Scientist: The target is an endonuclease from Actinomycetota, possibly just one domain of it: MEATIQAKVMSGIKTYLERRGFEILEEGWAHGSDSVDFIARDDEDESTLVFISCGITGNTGDGFPEDRLDRDSLERLAVAYLAEHTEEADFMIRFDYVNMLVIGESKALLRHHRNALCAF

The starting design is a 70-residue minibinder: QNSSFKIIDADYVPDENGEKLLMIEAEVTIKGKKPNLAAIFFEIEEENEELKKKLILLFIKYIKRLIKNA

This is the structural model for those sequences.
Amino acid sequence: MEATIQAKVMSGIKTYLERRGFEILEEGWAHGSDSVDFIARDDEDESTLVFISCGITGNTGDGFPEDRLDRDSLERLAVAYLAEHTEEADFMIRFDYVNMLVIGESKALLRHHRNALCAF
Amino acid sequence: QNSSFKIIDADYVPDENGEKLLMIEAEVTIKGKKPNLAAIFFEIEEENEELKKKLILLFIKYIKRLIKNA
Repeated sequence: MEATIQAKVMSGIKTYLERRGFEILEEGWAHGSDSVDFIARDDEDESTLVFISCGITGNTGDGFPEDRLDRDSLERLAVAYLAEHTEEADFMIRFDYVNMLVIGESKALLRHHRNALCAF
Repeated sequence: QNSSFKIIDADYVPDENGEKLLMIEAEVTIKGKKPNLAAIFFEIEEENEELKKKLILLFIKYIKRLIKNA
């Protein structure tokens, strides 16, 4: 995938998140070998720190969010972030997955899977 | 428990280069699954309300196909 396409997709996802009321705190945050595409705050019902992984492929054949998300890696990342940002220790933690399917040259379909590590 | 959808927003947004995109957003419920949000982005040259209406209908057609094939 071209770097320009990835930047365009990530910009679109960021716009989507902001219009849904997310406050973007980090983009492309990494600690050791673990990384996540966005860390954001979502205060709709209860102050929640959301770790957002993004995919730029695929349709229904790419598997389920649980098959693409590494729980241990994301949990390590969340612990590392909270260690650096103790003011957010009382926030709820959530892991979301956003997939963007690019269709031809002029359109893209976004699907947002809220709480993608939770079976519930 | 039937599949359904609802268009919840349709508005113009800038891309990273300041070019215009039309973003149309829907809440989609597939039978047996929890509701998810979906959006579609169309590259456009300028704001056009007649085109916007046509693109909303196109997105609805696409969602209906997704629901039917799920």

Where do the two meet?

Colleague: The binder's third strand lies along a target strand, making backbone hydrogen bonds to the target's Ser106, Ala108, Leu110 and His112. Its first two strands cover a target helix, where acidic binder side chains pair with Arg19 and Arg20. However plausible they sound, the structures and binding effects here are all computed, not measured.

Scientist: I'm deciding whether to order the glutamate 16 to serine variant. Does it bind better or worse than the starting design?

Colleague: Neither; it's predicted to be about the same. Glu16 sits in a binder loop and only grazes the target's Ala7, Lys8 and Ser11, so there is probably little to lose. Where the serine settles is uncertain. The starting design remains the current lead.

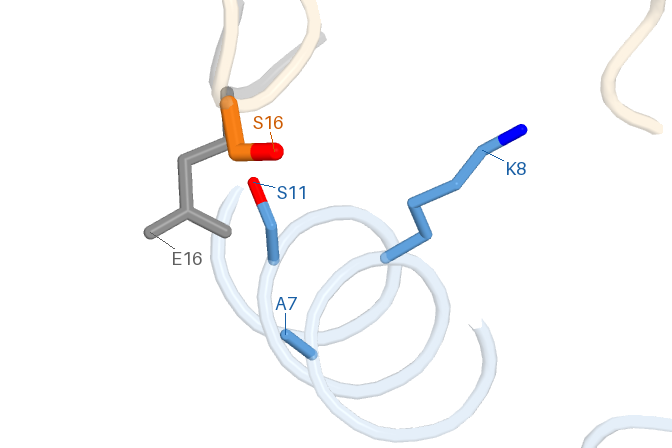
Glutamate 16 to serine, with the old side chain in gray, the new one in orange and the target's Ala7, Lys8 and Ser11 in blue. Here and below, any dashes link polar atoms that lie close in one sampled model; a bond that most other predictions lack is treated as absent in the text.

Scientist: How does glutamate 43 to histidine change binding?

Colleague: It leaves predicted binding as is. On the third strand, histidine keeps the backbone bond and packing with the target's Ser106 but gives up the salt bridge to Lys8. The binder's Glu16 now rests against that lysine, which may compensate. Glu43 stays.

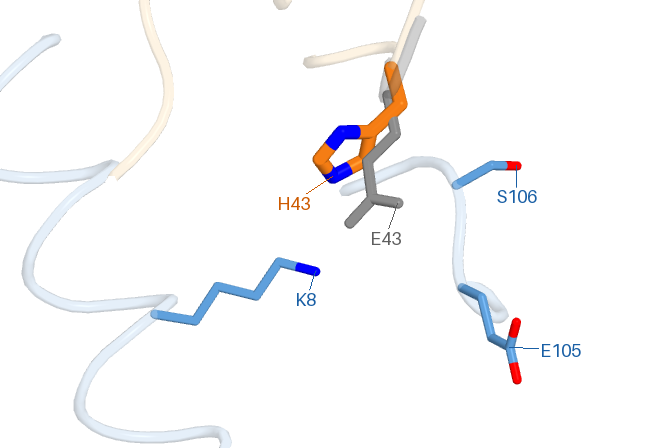
Glutamate 43 to histidine, beside the target's Lys8, Glu105 and Ser106.

Scientist: What would you anticipate from aspartate 11 to arginine?

Colleague: A decline in predicted binding. Asp11, on the first strand, lies against the target's Arg19 and forms a salt bridge with it. The new arginine can't be placed reliably, but it presumably turns an attraction into repulsion between positive charges. Asp11 is retained.

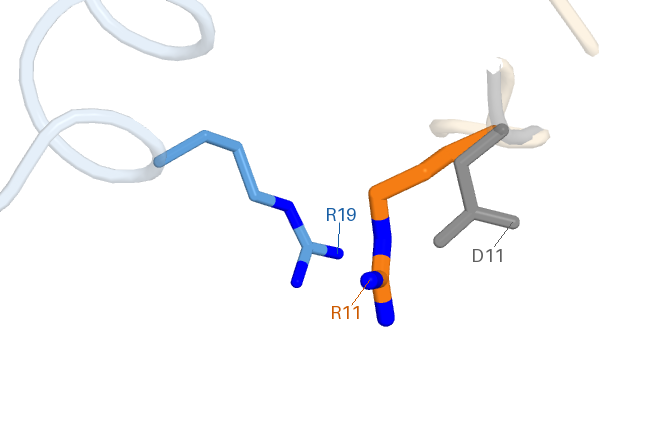
Aspartate 11 to arginine, with the target's Arg19.

Scientist: How does alanine 39 to isoleucine affect the thermodynamic favorability of binding?

Colleague: It's computed to go down. Ala39, midway along the third strand, touches the target's Leu110 and hydrogen-bonds to its backbone. Isoleucine has no well-defined position. My inference is that the paired strands leave too little room for a branched side chain here, and the lead keeps alanine.

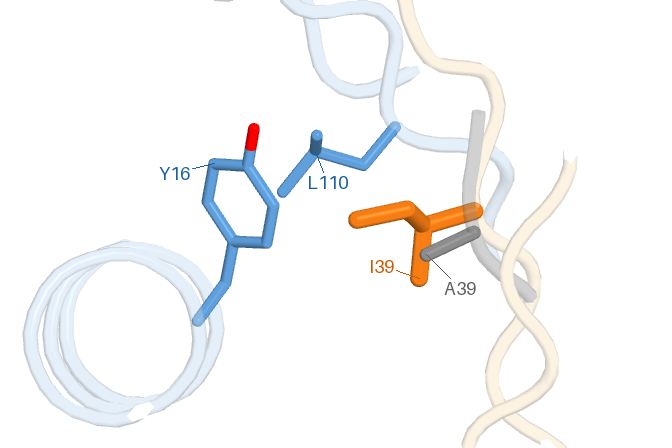
Alanine 39 to isoleucine, near the target's Tyr16 and Leu110.

Scientist: Is phenylalanine 41 to isoleucine likely to harm binding?

Colleague: No, it's predicted to help. On the third strand, Phe41 contacts the target's Gly12, Met100 and Leu110. Isoleucine lets go of Gly12 but keeps the others, along with the backbone bond to Ala108. A smaller hydrophobic group may fit more comfortably. Elsewhere, the binder's Glu16 gains a salt bridge to the target's Lys14, though it also nears the target's like-charged Glu27. This candidate becomes the current lead.

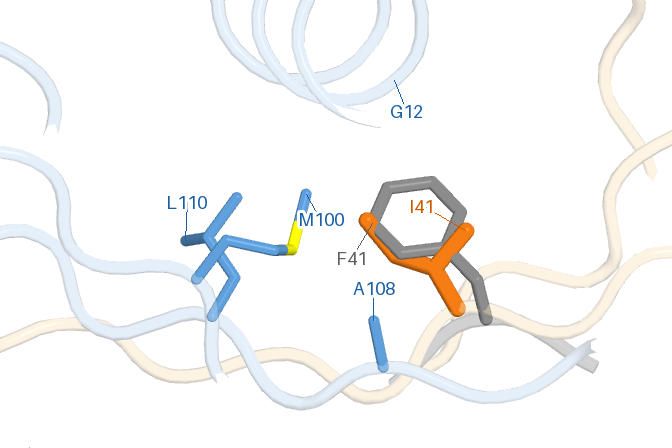
Phenylalanine 41 to isoleucine, among the target's Gly12, Met100, Ala108 and Leu110.

Scientist: How would leucine 66 to tyrosine change the interaction?

Colleague: The prediction is that it wouldn't change its strength. Either side chain reaches from the binder's helix to the target's Arg111. The binder's Asp15 gains a hydrogen bond to the target's Ser11, and its Tyr62 meets Ile103, but its Lys34 loses contact with Phe120. Those shifts may cancel out. Leu66 stays.

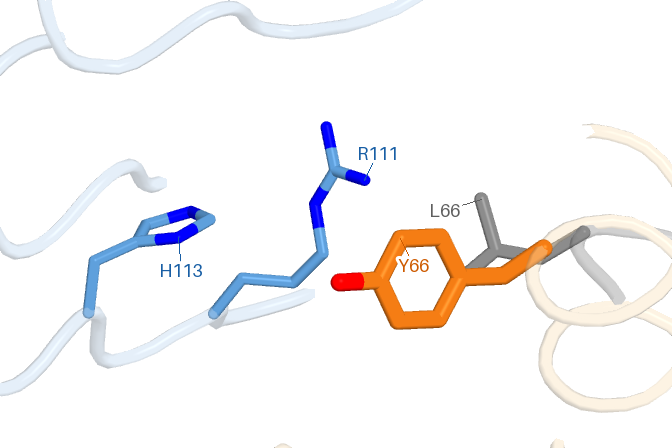
Leucine 66 to tyrosine, with the target's Arg111 and His113.

Scientist: Would an isoleucine 41 to glutamine variant bind better or worse than the current lead?

Colleague: Far worse; predicted binding drops sharply. Ile41 nestles against the target's Met100 and Leu110, while glutamine's placement is unresolved. Burying a polar amide among greasy side chains is usually costly, which would explain why both phenylalanine and isoleucine do better. The lead keeps Ile41.

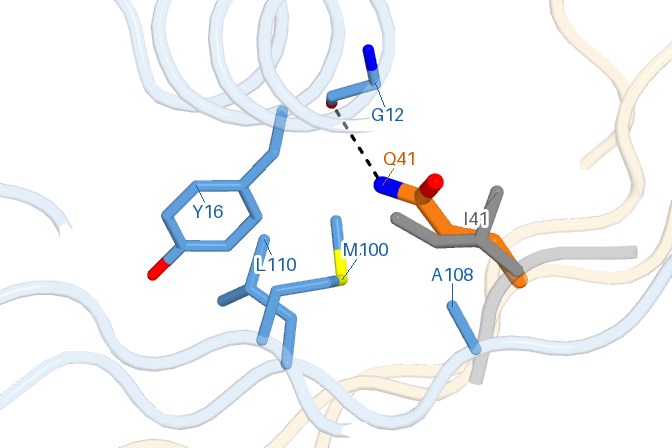
Isoleucine 41 to glutamine, among the target's Gly12, Tyr16, Met100, Ala108 and Leu110.

Scientist: Briefly, what does asparagine 36 to phenylalanine do?

Colleague: It boosts predicted binding. Asn36, early in the third strand, only brushes the target from Arg111 to Arg114. The phenyl ring lies against Arg111 and His113, whose flat side chains are plausible partners for an aromatic group. Hydrogen bonds also appear from the binder's Lys34 to the target's Asn115 backbone, and from the binder's Tyr62 to Arg111. The mutation is carried forward.

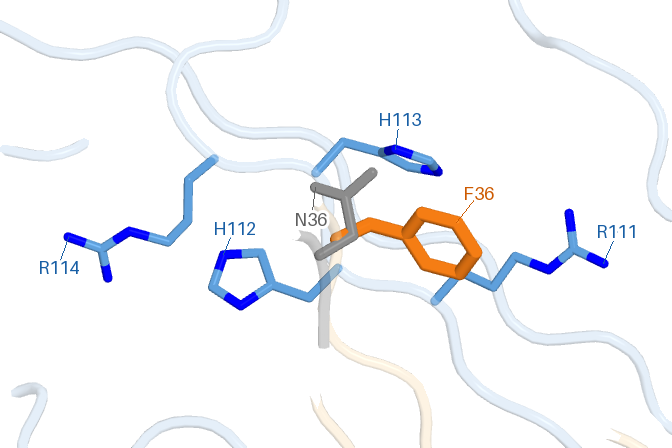
Asparagine 36 to phenylalanine, alongside the target's Arg111, His112, His113 and Arg114.

Scientist: What outcome would you expect for leucine 37 to isoleucine?

Colleague: An improvement in modelled binding. In the current lead, Leu37 offers just its backbone bond to the target's His112. Isoleucine keeps that and restores a contact with the target's Tyr16 that leucine has in the starting design. Side chains branched close to the backbone also favor strands, which may contribute. Ile37 joins the lead.

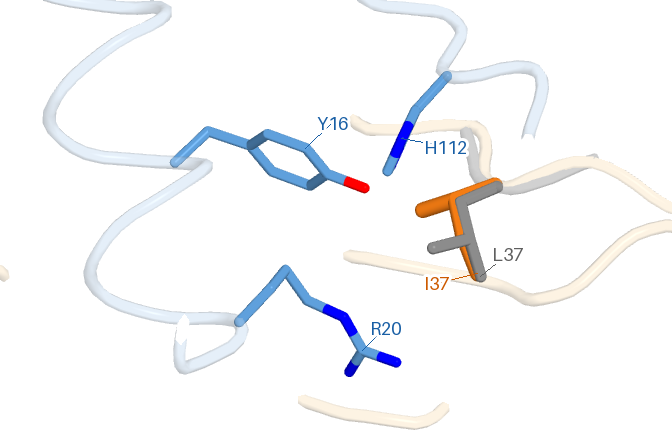
Leucine 37 to isoleucine, with the target's Tyr16, Arg20 and His112.

Scientist: Does lysine 33 to arginine make binding more or less favorable?

Colleague: Computed favorability is unaffected. In this binder loop, lysine skims the target's Phe64 and arginine skims Glu66 instead. Trading one marginal contact for another seems to matter little, and Lys33 stays.

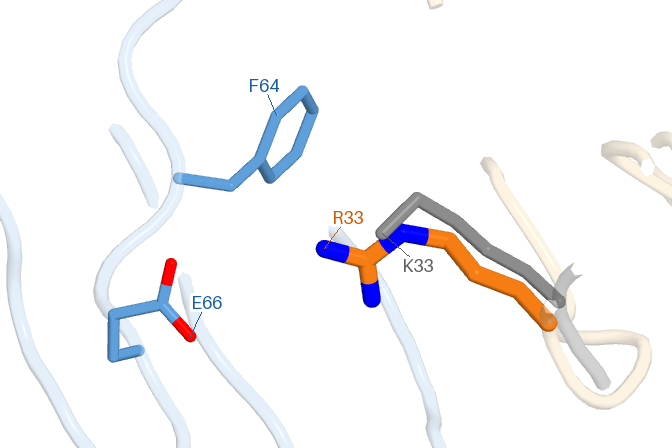
Lysine 33 to arginine, near the target's Phe64 and Glu66.

Scientist: Is phenylalanine 42 to valine likely to be harmful?

Colleague: No, it's expected to benefit binding. Both residues sit on the third strand against the target's Lys107, so the contacts don't explain the gain. Valine's preference for strands is one possibility. This candidate takes over as the current lead.

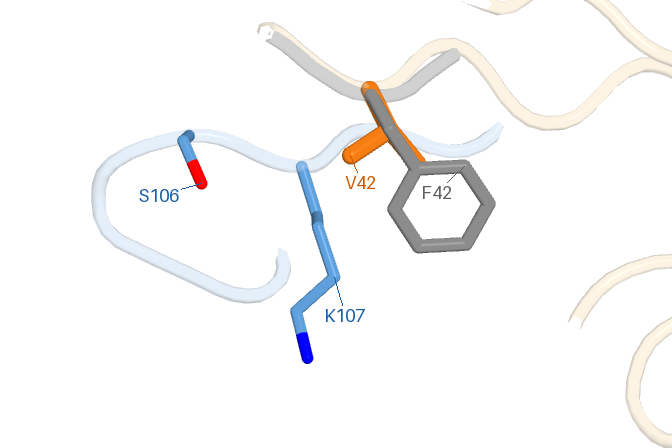
Phenylalanine 42 to valine, beside the target's Ser106 and Lys107.

Scientist: With Val42 in place, how would lysine 33 to arginine change the interaction?

Colleague: It likely wouldn't change the predicted strength. Lys33 has no lasting contact here, whereas arginine meets the target's Phe64 and forms a salt bridge with Glu66. The binder's Ile30 and Phe36 also reach Phe64, and its Phe59 reaches the target's Leu109. Why these additions bring no gain is unclear, and the mutation isn't kept.

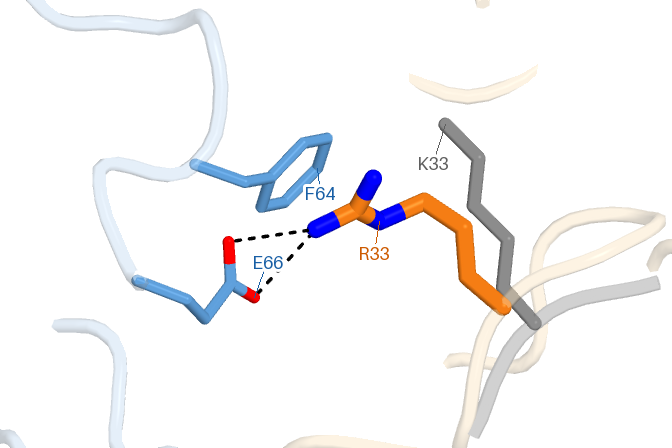
Lysine 33 to arginine, with the target's Phe64 and Glu66.

Scientist: Suppose I order isoleucine 8 to leucine. Better or worse than the current lead?

Colleague: About the same, by prediction. Both side chains make only glancing contact from the first strand to the target's Arg20, so rearranging their branches probably changes little at the interface. Ile8 remains.

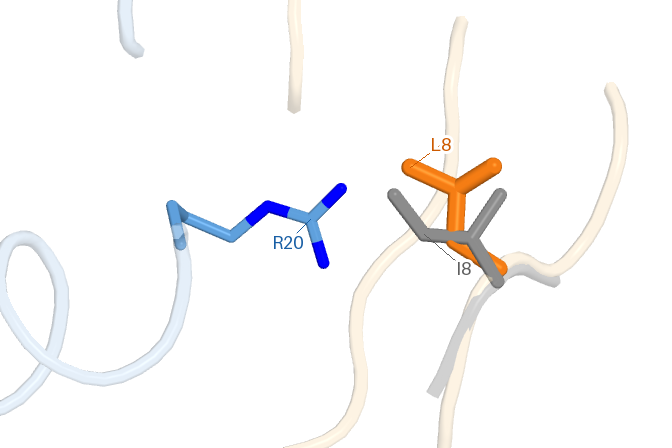
Isoleucine 8 to leucine, near the target's Arg20.

Scientist: In short, what does glutamate 43 to phenylalanine do to binding?

Colleague: It leaves modelled binding where it is. The ring leans on the target's Lys8 in place of the salt bridge, and the Ser106 contacts persist. The binder's Asp15 gains a hydrogen bond to the target's Ser11, while its Asp11 loses the bridge to Arg19 and its Ile41 loses Leu110. As with histidine, the charge at 43 appears dispensable. The lead is unchanged.

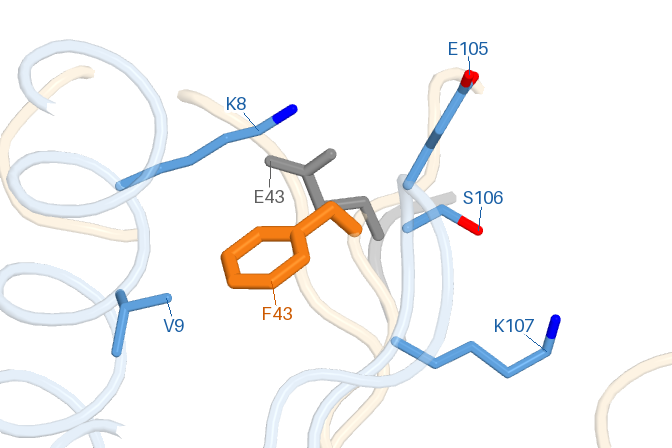
Glutamate 43 to phenylalanine, among the target's Lys8, Val9, Glu105, Ser106 and Lys107.

Scientist: What would you anticipate from leucine 66 to tyrosine on the current lead?

Colleague: A decline in computed binding. Both residues still touch the target's Arg111, but the binder's Lys34 loses a hydrogen bond to the target's Cys118 backbone. Lys34 loses a contact in both tyrosine candidates, so the larger ring may disturb that loop, this time with no offsetting gains. A mutation that is neutral in one background can be costly in another. Leu66 stays.

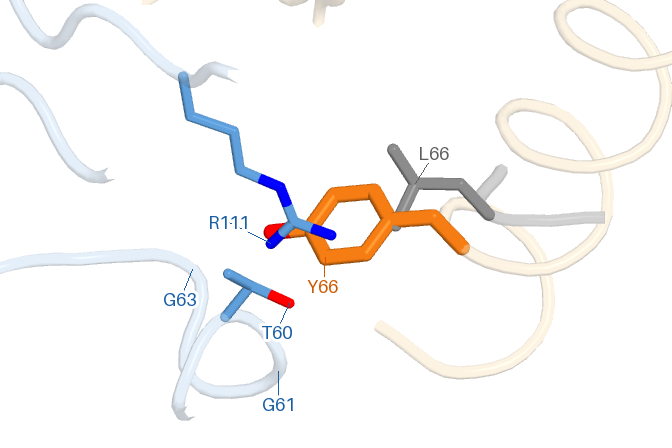
Leucine 66 to tyrosine, near the target's Thr60, Gly61, Gly63 and Arg111.

Scientist: How is the favorability of binding affected by leucine 58 to glutamate?

Colleague: It's predicted to go up. Leu58, on the binder's helix, makes no consistent contact with the target. Glutamate forms a salt bridge with the target's Lys107, and the binder's Ile40 now lies against that lysine too. Lysine has a charged tip on a hydrocarbon stem, and this arrangement seems to satisfy both. Glu58 is carried forward.

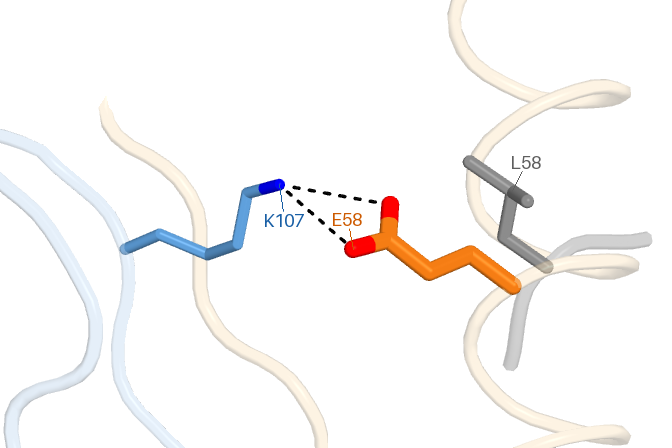
Leucine 58 to glutamate, with the target's Lys107.

Scientist: Is lysine 61 to arginine likely to hurt?

Colleague: No, it's predicted to be neutral. Neither residue engages the target steadily from this helix position, and the charge is the same. Lys61 is retained.

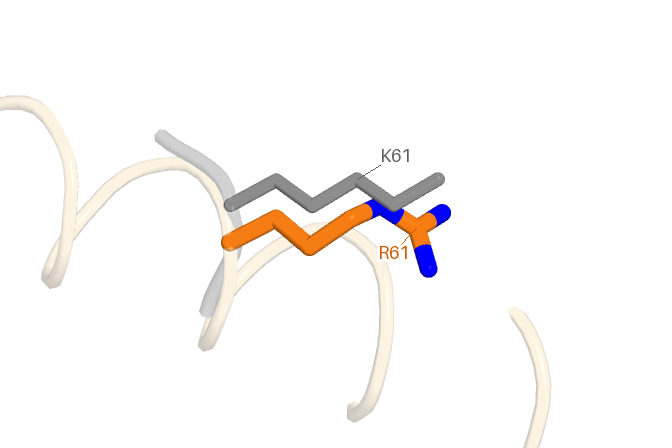
Lysine 61 to arginine, with no target residue close enough to be drawn.

Scientist: And with Glu58 present, how would lysine 33 to arginine change the interaction?

Colleague: Its strength is expected to stay the same. Arginine again finds the target's Phe64 and pairs with Glu66, where lysine has no stable partner. Perhaps pinning down a flexible side chain and shedding its water costs as much as the contacts return. Lys33 stays.

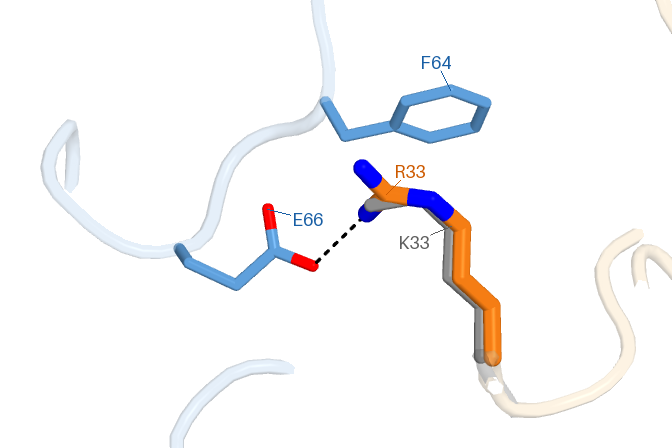
Lysine 33 to arginine, beside the target's Phe64 and Glu66.

Scientist: Which design comes out best overall?

Colleague: The one combining phenylalanine 41 to isoleucine, asparagine 36 to phenylalanine, leucine 37 to isoleucine, phenylalanine 42 to valine and leucine 58 to glutamate. It's predicted to bind far better than the start, with a confidently modelled interface. Its sequence is: QNSSFKIIDADYVPDENGEKLLMIEAEVTIKGKKPFIAAIIVEIEEENEELKKKLILEFIKYIKRLIKNA

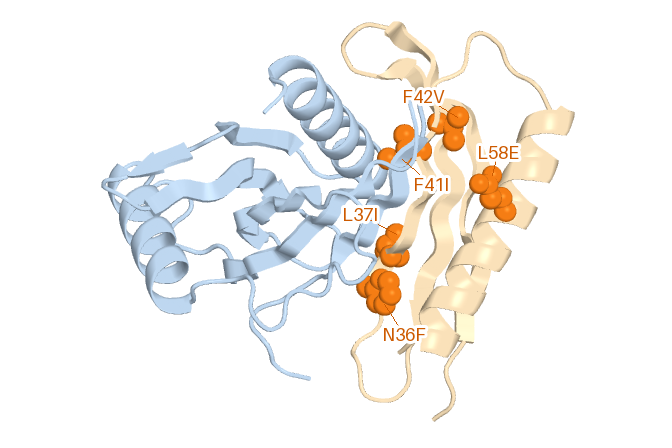
The whole final complex, with the target in pale blue, the binder in pale orange and the side chains that differ from the start as orange spheres.

Scientist: So what does this target want from a binder?

Colleague: The predictions favor a strand that pairs with the target's backbone through binder positions 37, 39, 41 and 43, carrying hydrophobic side chains of suitable size. That means an aromatic ring at 36 against the target's Arg111 and His113, a small alanine at 39, and compact branched residues at 37, 41 and 42, with 41 facing the target's Met100 and Leu110.

Around that strand, they favor acidic residues opposite the target's positive charges, most clearly Asp11 by Arg19 and Glu58 by Lys107. The binder's Asp9 and Glu25 also form salt bridges, though no candidate tests them. The substitutions at binder positions 8, 16, 33, 43 and 61 make little predicted difference, even when they add contacts. The predictions argue against a positive charge at 11, extra bulk at 39, tyrosine at 66 and, most strongly, a polar side chain at 41.